# Fitting an antibody to an AsnC family regulator

How do you grip a protein surface made largely of loops, with acidic side chains, prolines and exposed backbone crowded together? Polar groups that lose their water need new partners, while the nonpolar patches between them call for a close fit. That is the problem posed by this site on an AsnC family transcriptional regulator from the Terrabacteria group.

Target sequence: MASWTFLTNHAHVLLCVAHDPGIRHRDLAERVGITERAAQRIVTDLVDAGYLKREKVGRRNRYQLDPTLPLRHPLERDHAIGEILAVLQDKPGEE

The binder is an antibody Fv, with each chain numbered sequentially from its first residue.

Starting design: VH: QVQLLQSGAELVRPGSSVKISCKASGYTSTDNRAHWVKQRPGQGLEWIGQINLDNGRTHYNGNFRDKATLTADKSSSTAYMHLSSLTSEDSAVYFCAREMERSRVPGYWGQGTLVTVSA VL: DIQMTQSPASLSVSVGETVTITCRASENISLLLIWYQQKQGKSPQLLVYAASRLKDGVPSRFSGSGSGTQYSLKINSLQSEDFGSYYCQHFIYKSSTFGAGTKLEIK

Modelled complex:
């Protein structure tokens, strides 16, 4: 595993949720490579900032992504988060 | 309440130029962009370009790069579009739109400005 | 540049019918799709953004869906005030394109 990555774990959580809106926090933590507590904190951050909207579907949480919100750093704010997701998410290629 | 007010209709001669304004009121975002859209009679919408009012950065549809120039006055929350070398093909309604707060979505629209180019 | 293919170009339908309008993007736009309604002689009005989020005040008979390159606007139980033109739009940092539009007329 690399000692650092270009994207933060907030971006990694967004990518996982974009792929699987009903992902459980345990599975989210495993995929990102963080603790469940850290995953819960990141999801809370994203919900509080409006990038995710939590809703209940039966017994589970499901997330709605708002890809139109701007990135947060002044260097990046002209871009919406959906632009990052579009680059990383729908890669044609080997499944 | 966000409201966009565009300048009034223009009747102009071929070869001249016109400058259209779009003033937003009730708009409090500090990181905001304005869009311009063309619609000829009976036709669809055509994106002209956008300007970021905070830093003046512009992006244009290539079809309009030699036609339209976008500017803005951040302090008055006013966007401007200058159209040059007018021909009959420039006769259209021109709309401005502003992005919603905390969003890159054009959610507020002006009333449109009719430009008629007539000999 | 991303091309937006909107279909159909026009529909002639009756009040009460259900209508589906589609837009296909030439590449993945990751839910960065907007739907507008434009009534004759008026400015465009935002209906749906982020592919499926209704703007406040838009009736629930409107719904947006889709992902990747394929997106739809559905109007259930069409009302007389729903006739007019509909446009999809994508927008990213440097560019934007509207679909060609769909004119919805009374049959």
């Amino acid at each position: 595993m690399a000692s650092w990555t270009f994207l933060t774990n907030h971006a990694h959580v967004l990518l996982c949720v974009a792929h699987d809106p009903g992902i459980r926090h345990r599975d989210l933590a495993e995929r990102v490579g963080i603790t469940e507590r850290a995953a819960q904190r990141i999801v809370t951050d994203l919900v509080d900032a409006g990038y995710l909207k939590r809703e209940k579907v039966g017994r589970r949480n499901r997330y709605q992504l708002d890809p139109t919100l701007p990135l947060r750093h002044p260097l990046e704010r002209d871009h919406a988060i959906g632009e990052i997701l579009a680059v990383l998410q729908d890669k044609p290629g080997e499944e | 309440q966000v409201q966009l007010l565009q300048s009034g209709a223009e009747l102009v001669r071929p070869g001249s130029s016109v400058k259209i304004s779009c003033k937003a009121s009730g708009y409090t975002s500090t990181d905001n962009r304005a869009h311009w859209v063309k619609q000829r009679p009976g036709q669809g919408l055509e994106w002209i370009g956008q300007i970021n009012l905070d830093n003046g950065r512009t992006h244009y549809n290539g079809n309009f790069r030699d036609k339209a120039t976008l500017t803005a006055d951040k302090s008055s929350s006013t966007a401007y579009m200058h159209l040059s070398s007018l021909t009959s093909e420039d006769s259209a309604v021109y709309f401005c739109a502003r992005e919603m707060e905390r969003s890159r979505v054009p959610g507020y629209w002006g009333q449109g400005t009719l430009v008629t180019v007539s000999a | 540049d991303i091309q937006m293919t909107q279909s159909p170009a026009s529909l002639s339908v009756s009040v009460g019918e259900t209508v589906t309008i589609t837009c296909r993007a030439s590449e993945n736009i990751s839910l960065l799709l907007i739907w507008y309604q434009q009534k004759q002689g008026k400015s465009p009005q935002l209906l749906v953004y982020a592919a499926s989020r209704l703007k406040d005040g838009v009736p629930s008979r409107f719904s947006g869906s889709g992902s990747g390159t394929q997106y739809s606007l559905k109007i259930n139980s069409l009302q007389s005030e729903d006739f007019g033109s509909y446009y999809c739009q994508h927008f990213i940092y440097k560019s934007s394109t509207f679909g060609a539009g769909t004119k919805l007329e009374i049959k």

At the outset, the heavy chain meets the target's loops around T68, R77 and D78. The light chain reaches from target Q64 and P67 across to a helix carrying G82, E83 and A86. Each variant is built on the best design so far, called the reference, and compared with it. All the structures and verdicts here reflect how a structure prediction model sees the interface, and none comes from an experiment.

Variant 1. We begin with light-chain R53N+Y93S. R53, in CDR-L2, hydrogen bonds to the backbone of target Q64 and rests against D66. Y93, in CDR-L3, lies on target D78 and H79 while its backbone bonds to E83. The pair is predicted to be harmless but no improvement, so the reference stays. N53 still bonds to Q64 but leaves D66, and S93 keeps H79 and the backbone bond but leaves D78. Both long side chains seem dispensable, although opposing effects could be cancelling out.

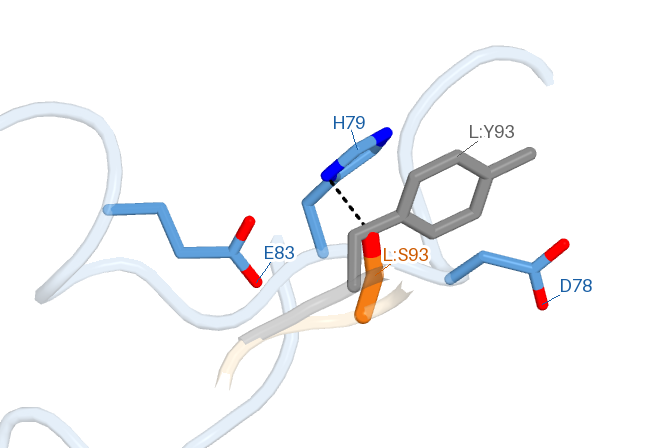
Light-chain Y93S beside target D78, H79 and E83, with the old side chain gray, the new one orange and target residues blue, as in all the close-ups. Each close-up shows one of several predicted models, with close polar atoms joined by dashes; a bond that most other predictions lack is treated as absent in the text.

Variant 2. Heavy-chain R104E reverses a charge in CDR-H3. The arginine forms a backbone-to-backbone hydrogen bond with target T68 and also bonds to the backbone of R77. The calculation is indifferent, and the reference is unchanged. E104 keeps the T68 bond, which needs no particular side chain, and touches target A80, but it gives up R77 and sits near the like charge of E83. A new salt bridge from heavy-chain R33 to target D78 may help offset those costs.

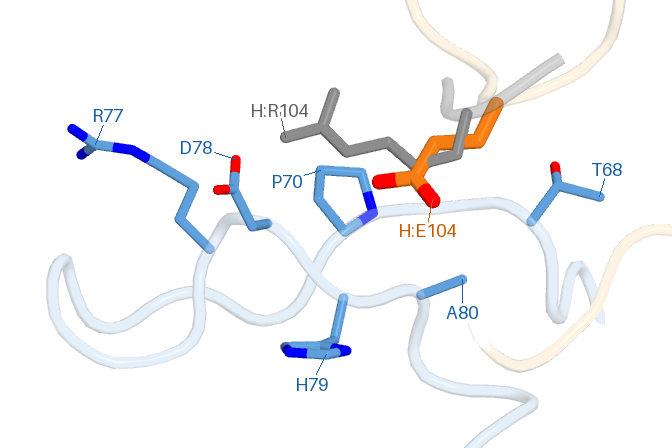
Heavy-chain R104E among target T68, P70, R77, D78, H79 and A80.

Variant 3. Light-chain A50P+R53N changes CDR-L2 at A50, which sits against target P67, and at R53, which contacts target Q64 and D66. This combination is predicted to be harmful and is dropped. The model cannot place the antibody with confidence, so there are no new contacts to read. Since R53N was tolerated in variant 1, suspicion falls on the proline, whose ring restricts the backbone and adds bulk, but it is not tested alone.

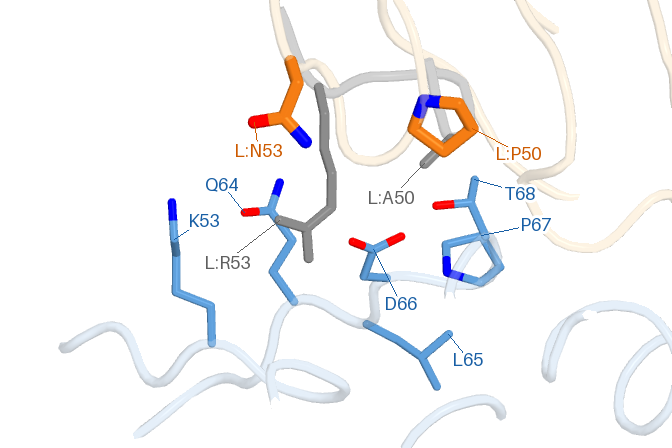
Light-chain A50P+R53N near the target's K53 and its stretch from Q64 to T68.

Variant 4. In CDR-H2, heavy-chain N52L replaces an asparagine that hydrogen bonds to target D78. The swap comes out harmless in the prediction, with no gain to carry forward. Leucine cannot make that bond and only grazes target R77 and D78. Elsewhere, heavy-chain R104 picks up target P70 and light-chain F91 picks up T68. The lost bond appears to be replaceable, perhaps because D78 has other partners nearby.

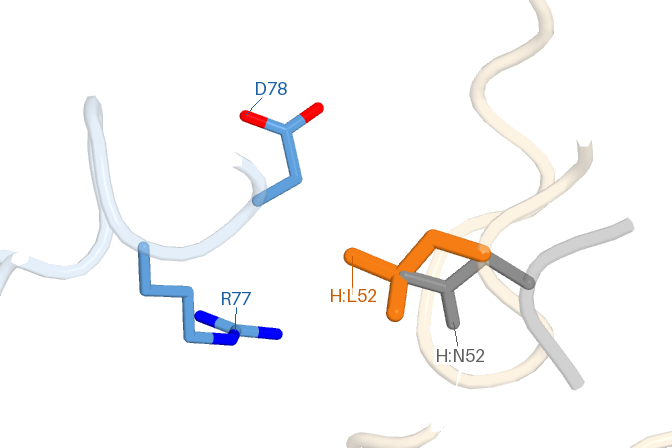
Heavy-chain N52L next to target R77 and D78.

Variant 5. Light-chain L32I alters a CDR-L1 leucine nestled among target P67, T68, G82 and E83, where loop and helix come together. It is neither favored nor disfavored by the calculation, and leucine stays. Isoleucine holds on to P67, G82 and E83 but loses T68, which light-chain F91 now touches. A nonpolar side chain of the same size apparently fills this spot about as well.

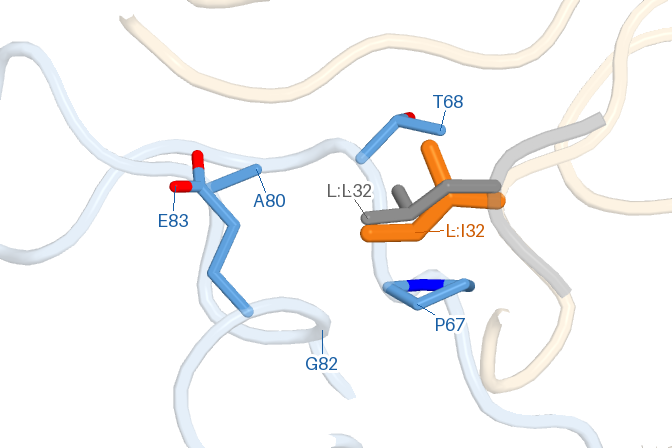
Light-chain L32I with target P67, T68, A80, G82 and E83.

Variant 6. Heavy-chain R33K+N55D comes together with light-chain L32T. R33 bonds to the backbone of target D78, N55 has no consistent partner, and L32 occupies the patch between target P67 and E83. The calculation disfavors the set, and it is discarded. No reliable pose emerges. Threonine may cover too little of the patch, lysine may not reproduce arginine's bonding, or the aspartate may be unwelcome on an acidic target. This variant cannot separate those possibilities.

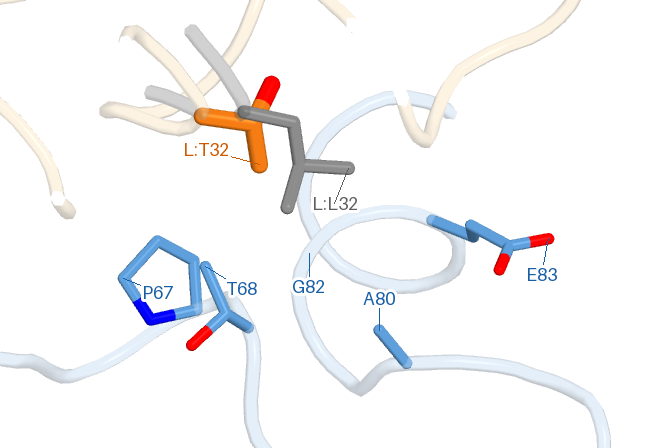
Light-chain L32T with target P67, T68, A80, G82 and E83.

Variant 7. Next is heavy-chain S103T with light-chain S30A+I92S. S103, in CDR-H3, just brushes target T68 and P70. S30 touches target A86 and bonds to Q89, while I92 leans on E83. Together they are predicted to be helpful, and this becomes the reference. T103 hydrogen bonds to both the backbone and side chain of T68, A30 lies against L85 and A86, and S92 makes only faint contact with E83. Threonine's branch may steady its hydroxyl, and alanine suits a nonpolar helix face, though no single substitution can claim the gain.

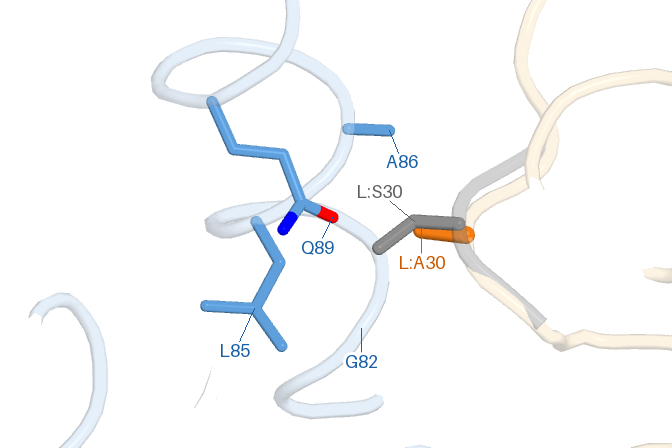
Light-chain S30A beside target G82, L85, A86 and Q89.

Variant 8. Heavy-chain R102L is combined with light-chain L31Y+L32D. In the reference, R102 skims target L69 and P70, L31 rests on P67, and L32 contacts P67, T68, G82 and E83. The prediction is that this is very harmful, so none of it is kept. The model settles on no trustworthy arrangement. Aspartate at 32 is a plausible culprit, since it would put a negative charge in a snug patch beside target E83, but the bulky tyrosine or the loss of arginine could contribute too.

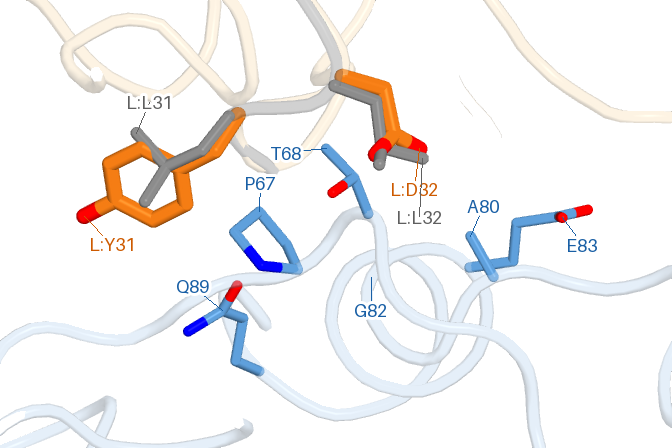
Light-chain L31Y+L32D laid onto the earlier design's pose, near target P67, T68, G82 and E83.

Variant 9. Light-chain Y93S returns, now alone. The tyrosine still lies on target D78 and H79, with its backbone bonded to E83. The substitution is favored by the calculation and joins the reference. Serine preserves those contacts and adds hydrogen bonds to H79 and E83, while light-chain N28 reaches target P92. A short hydroxyl seems to fit this polar corner better than a large ring. The different result in variant 1 could reflect either the accompanying R53N or the older background.

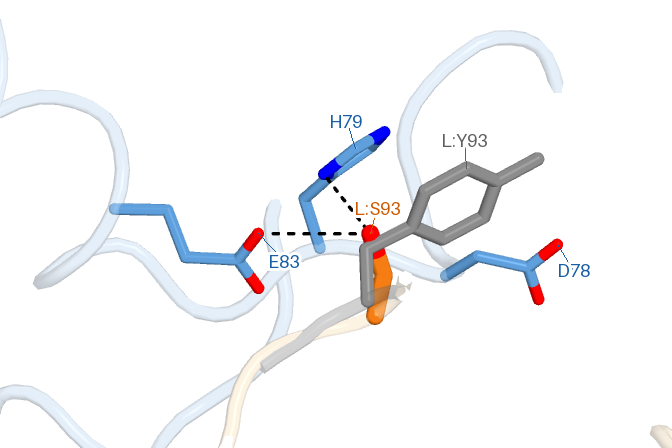
Light-chain Y93S with target D78, H79 and E83.

Variant 10. Light-chain L31S shortens a CDR-L1 residue that rests on target P67. It is predicted to be helpful and is carried forward. Serine hardly reaches P67, and neighboring light-chain A30 gains contact with target G82. Meanwhile, light-chain N28 loses target P92, and light-chain R53 loses a bond to the backbone of target L65. Removing bulk may let the loop settle against the helix, but the contacts alone do not clearly explain the gain.

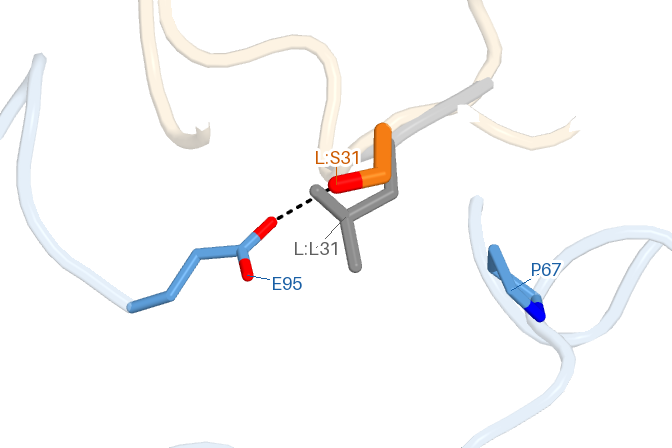
Light-chain L31S with target P67 and E95.

Variant 11. Heavy-chain R102N and light-chain R53F each replace an arginine. R102 has only a glancing contact with target L69 and P70, and R53 now simply lies against D66. The calculation favors the pair, making it the new reference. N102 remains as peripheral as the arginine was, whereas F53 covers both target Q64 and D66. A flat ring lying across those side chains is an appealing explanation, although the heavy-chain change may share the credit.

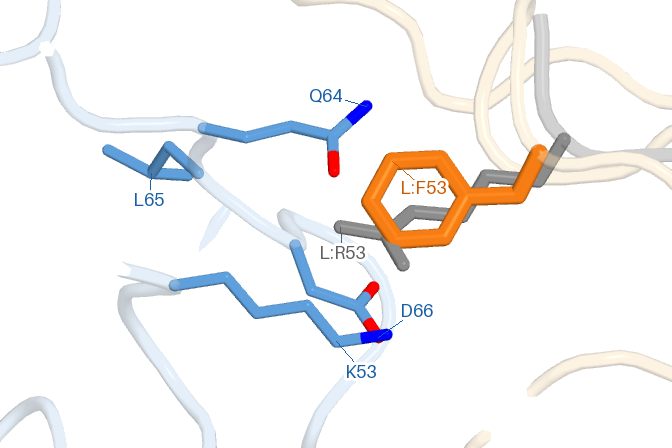
Light-chain R53F near target K53, Q64, L65 and D66.

Variant 12. Light-chain F53L exchanges the ring on target Q64 and D66 for a branched aliphatic group. This is predicted to be harmful, and phenylalanine is retained. Leucine touches the same residues, so the difference is not in which partners are reached. Being nonpolar is apparently not enough, and the breadth or flatness of phenylalanine may be what matters.

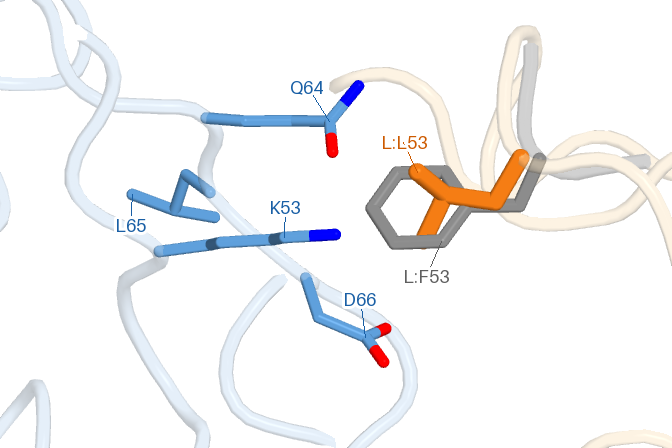
Light-chain F53L near target K53, Q64, L65 and D66.

Variant 13. Heavy-chain D54Y and light-chain K94Y introduce tyrosines on both chains. D54 has no lasting contact with the target, and K94 only brushes target H79. Disfavored by the calculation, the pair is left behind. Y54 finds no steady partner either, while Y94 does settle against H79. The contacts offer no explanation for the decline, and either substitution could be responsible.

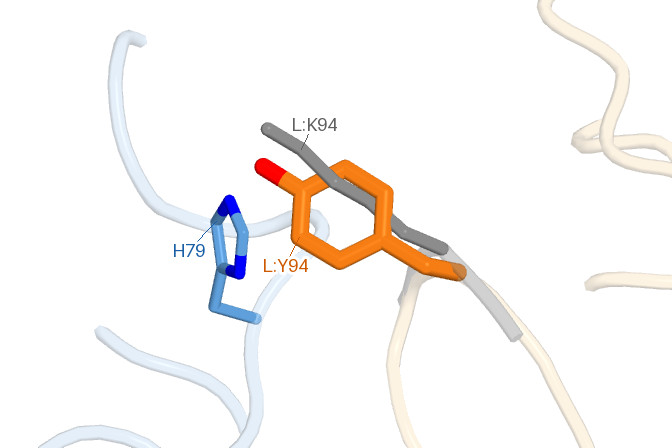
Light-chain K94Y beside target H79.

Variant 14. Light-chain A50V enlarges the alanine that sits against target P67. Small as the change is, it is predicted to be very harmful, and alanine stays. Valine touches target D66, P67 and T68, while heavy-chain R104 loses its contact with P70. The extra methyl groups probably crowd the loop and disturb the fit elsewhere, which would also agree with the proline result in variant 3. Touching more of the target need not mean fitting it better.

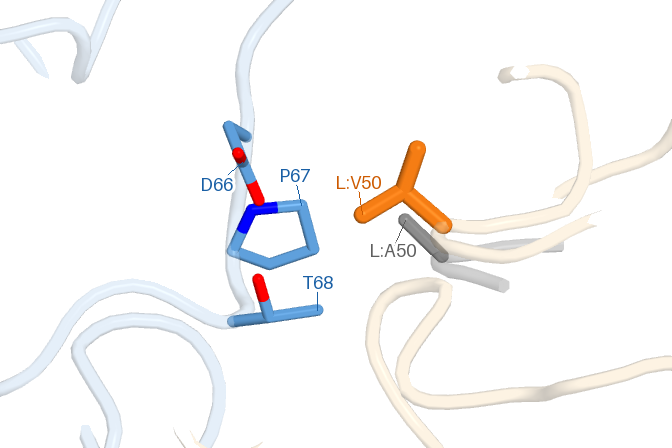
Light-chain A50V against target D66, P67 and T68.

Variant 15. Heavy-chain R104T is paired with light-chain F53Y. R104 bonds to the backbones of target T68 and R77 and lies against P70 and A80, while F53 covers target Q64 and D66. The calculation disfavors this variant, and the reference holds. T104 keeps its contacts with T68, P70 and A80 and adds a bond to the T68 backbone, but loses R77. Y53 touches the same residues as phenylalanine. Losing R77 was tolerated in variant 2, so that alone is an unconvincing explanation. Threonine's shape or the tyrosine hydroxyl could be at fault.

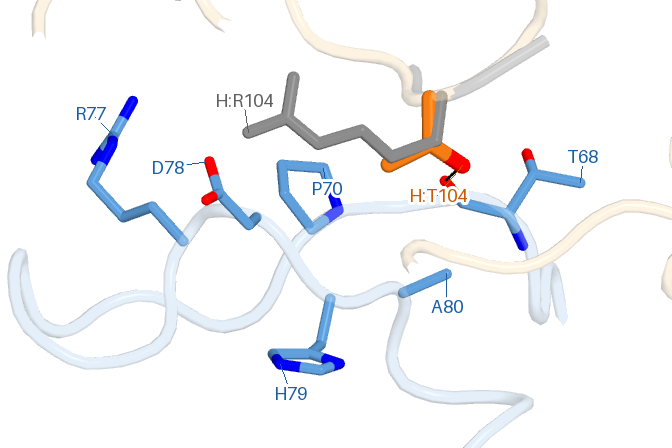
Heavy-chain R104T among target T68, P70, R77, D78, H79 and A80.

The best design overall is variant 11, which the calculation strongly favors over the start and models with a confident interface. It carries heavy-chain R102N+S103T and light-chain S30A+L31S+R53F+I92S+Y93S.

Final design: VH: QVQLLQSGAELVRPGSSVKISCKASGYTSTDNRAHWVKQRPGQGLEWIGQINLDNGRTHYNGNFRDKATLTADKSSSTAYMHLSSLTSEDSAVYFCAREMENTRVPGYWGQGTLVTVSA VL: DIQMTQSPASLSVSVGETVTITCRASENIASLLIWYQQKQGKSPQLLVYAASFLKDGVPSRFSGSGSGTQYSLKINSLQSEDFGSYYCQHFSSKSSTFGAGTKLEIK

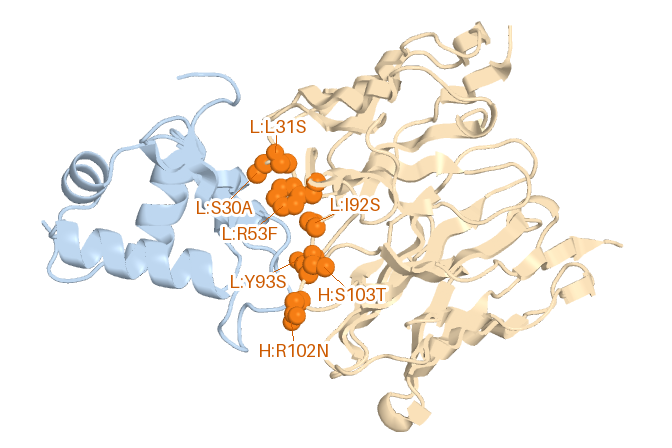
The whole final complex, with the target pale blue, the binder pale orange and side chains that differ from the start shown as orange spheres.

So what does this target want? The predictions favor a close fit around its P67 and T68. That means a small alanine at light-chain 50 and a medium nonpolar residue, leucine or isoleucine, at light-chain 32. Heavy-chain T103 and the backbone of heavy-chain 104 supply hydrogen bonds to T68, with heavy-chain V105 and light-chain F91 packed alongside.

Around that center, the calculation prefers phenylalanine to leucine at light-chain 53, over target Q64 and D66. It also favors serine at light-chain 93, bonding to target H79 and E83, and serine at light-chain 31. Light-chain A30 suits the target's helix, though it arrived as part of a group. Heavy-chain D31, R33 and N52 provide polar partners for target R77 and D78, with some latitude at 52.

The clearest thing to avoid is extra bulk at light-chain 50. Polar or acidic residues at light-chain 32, and tyrosines at heavy-chain 54 or light-chain 94, are also suspect, although they are disfavored only in combinations. Overall, the predictions favor compact side chains and well-placed hydrogen bonds, with a flat ring where the target's strand meets its loop.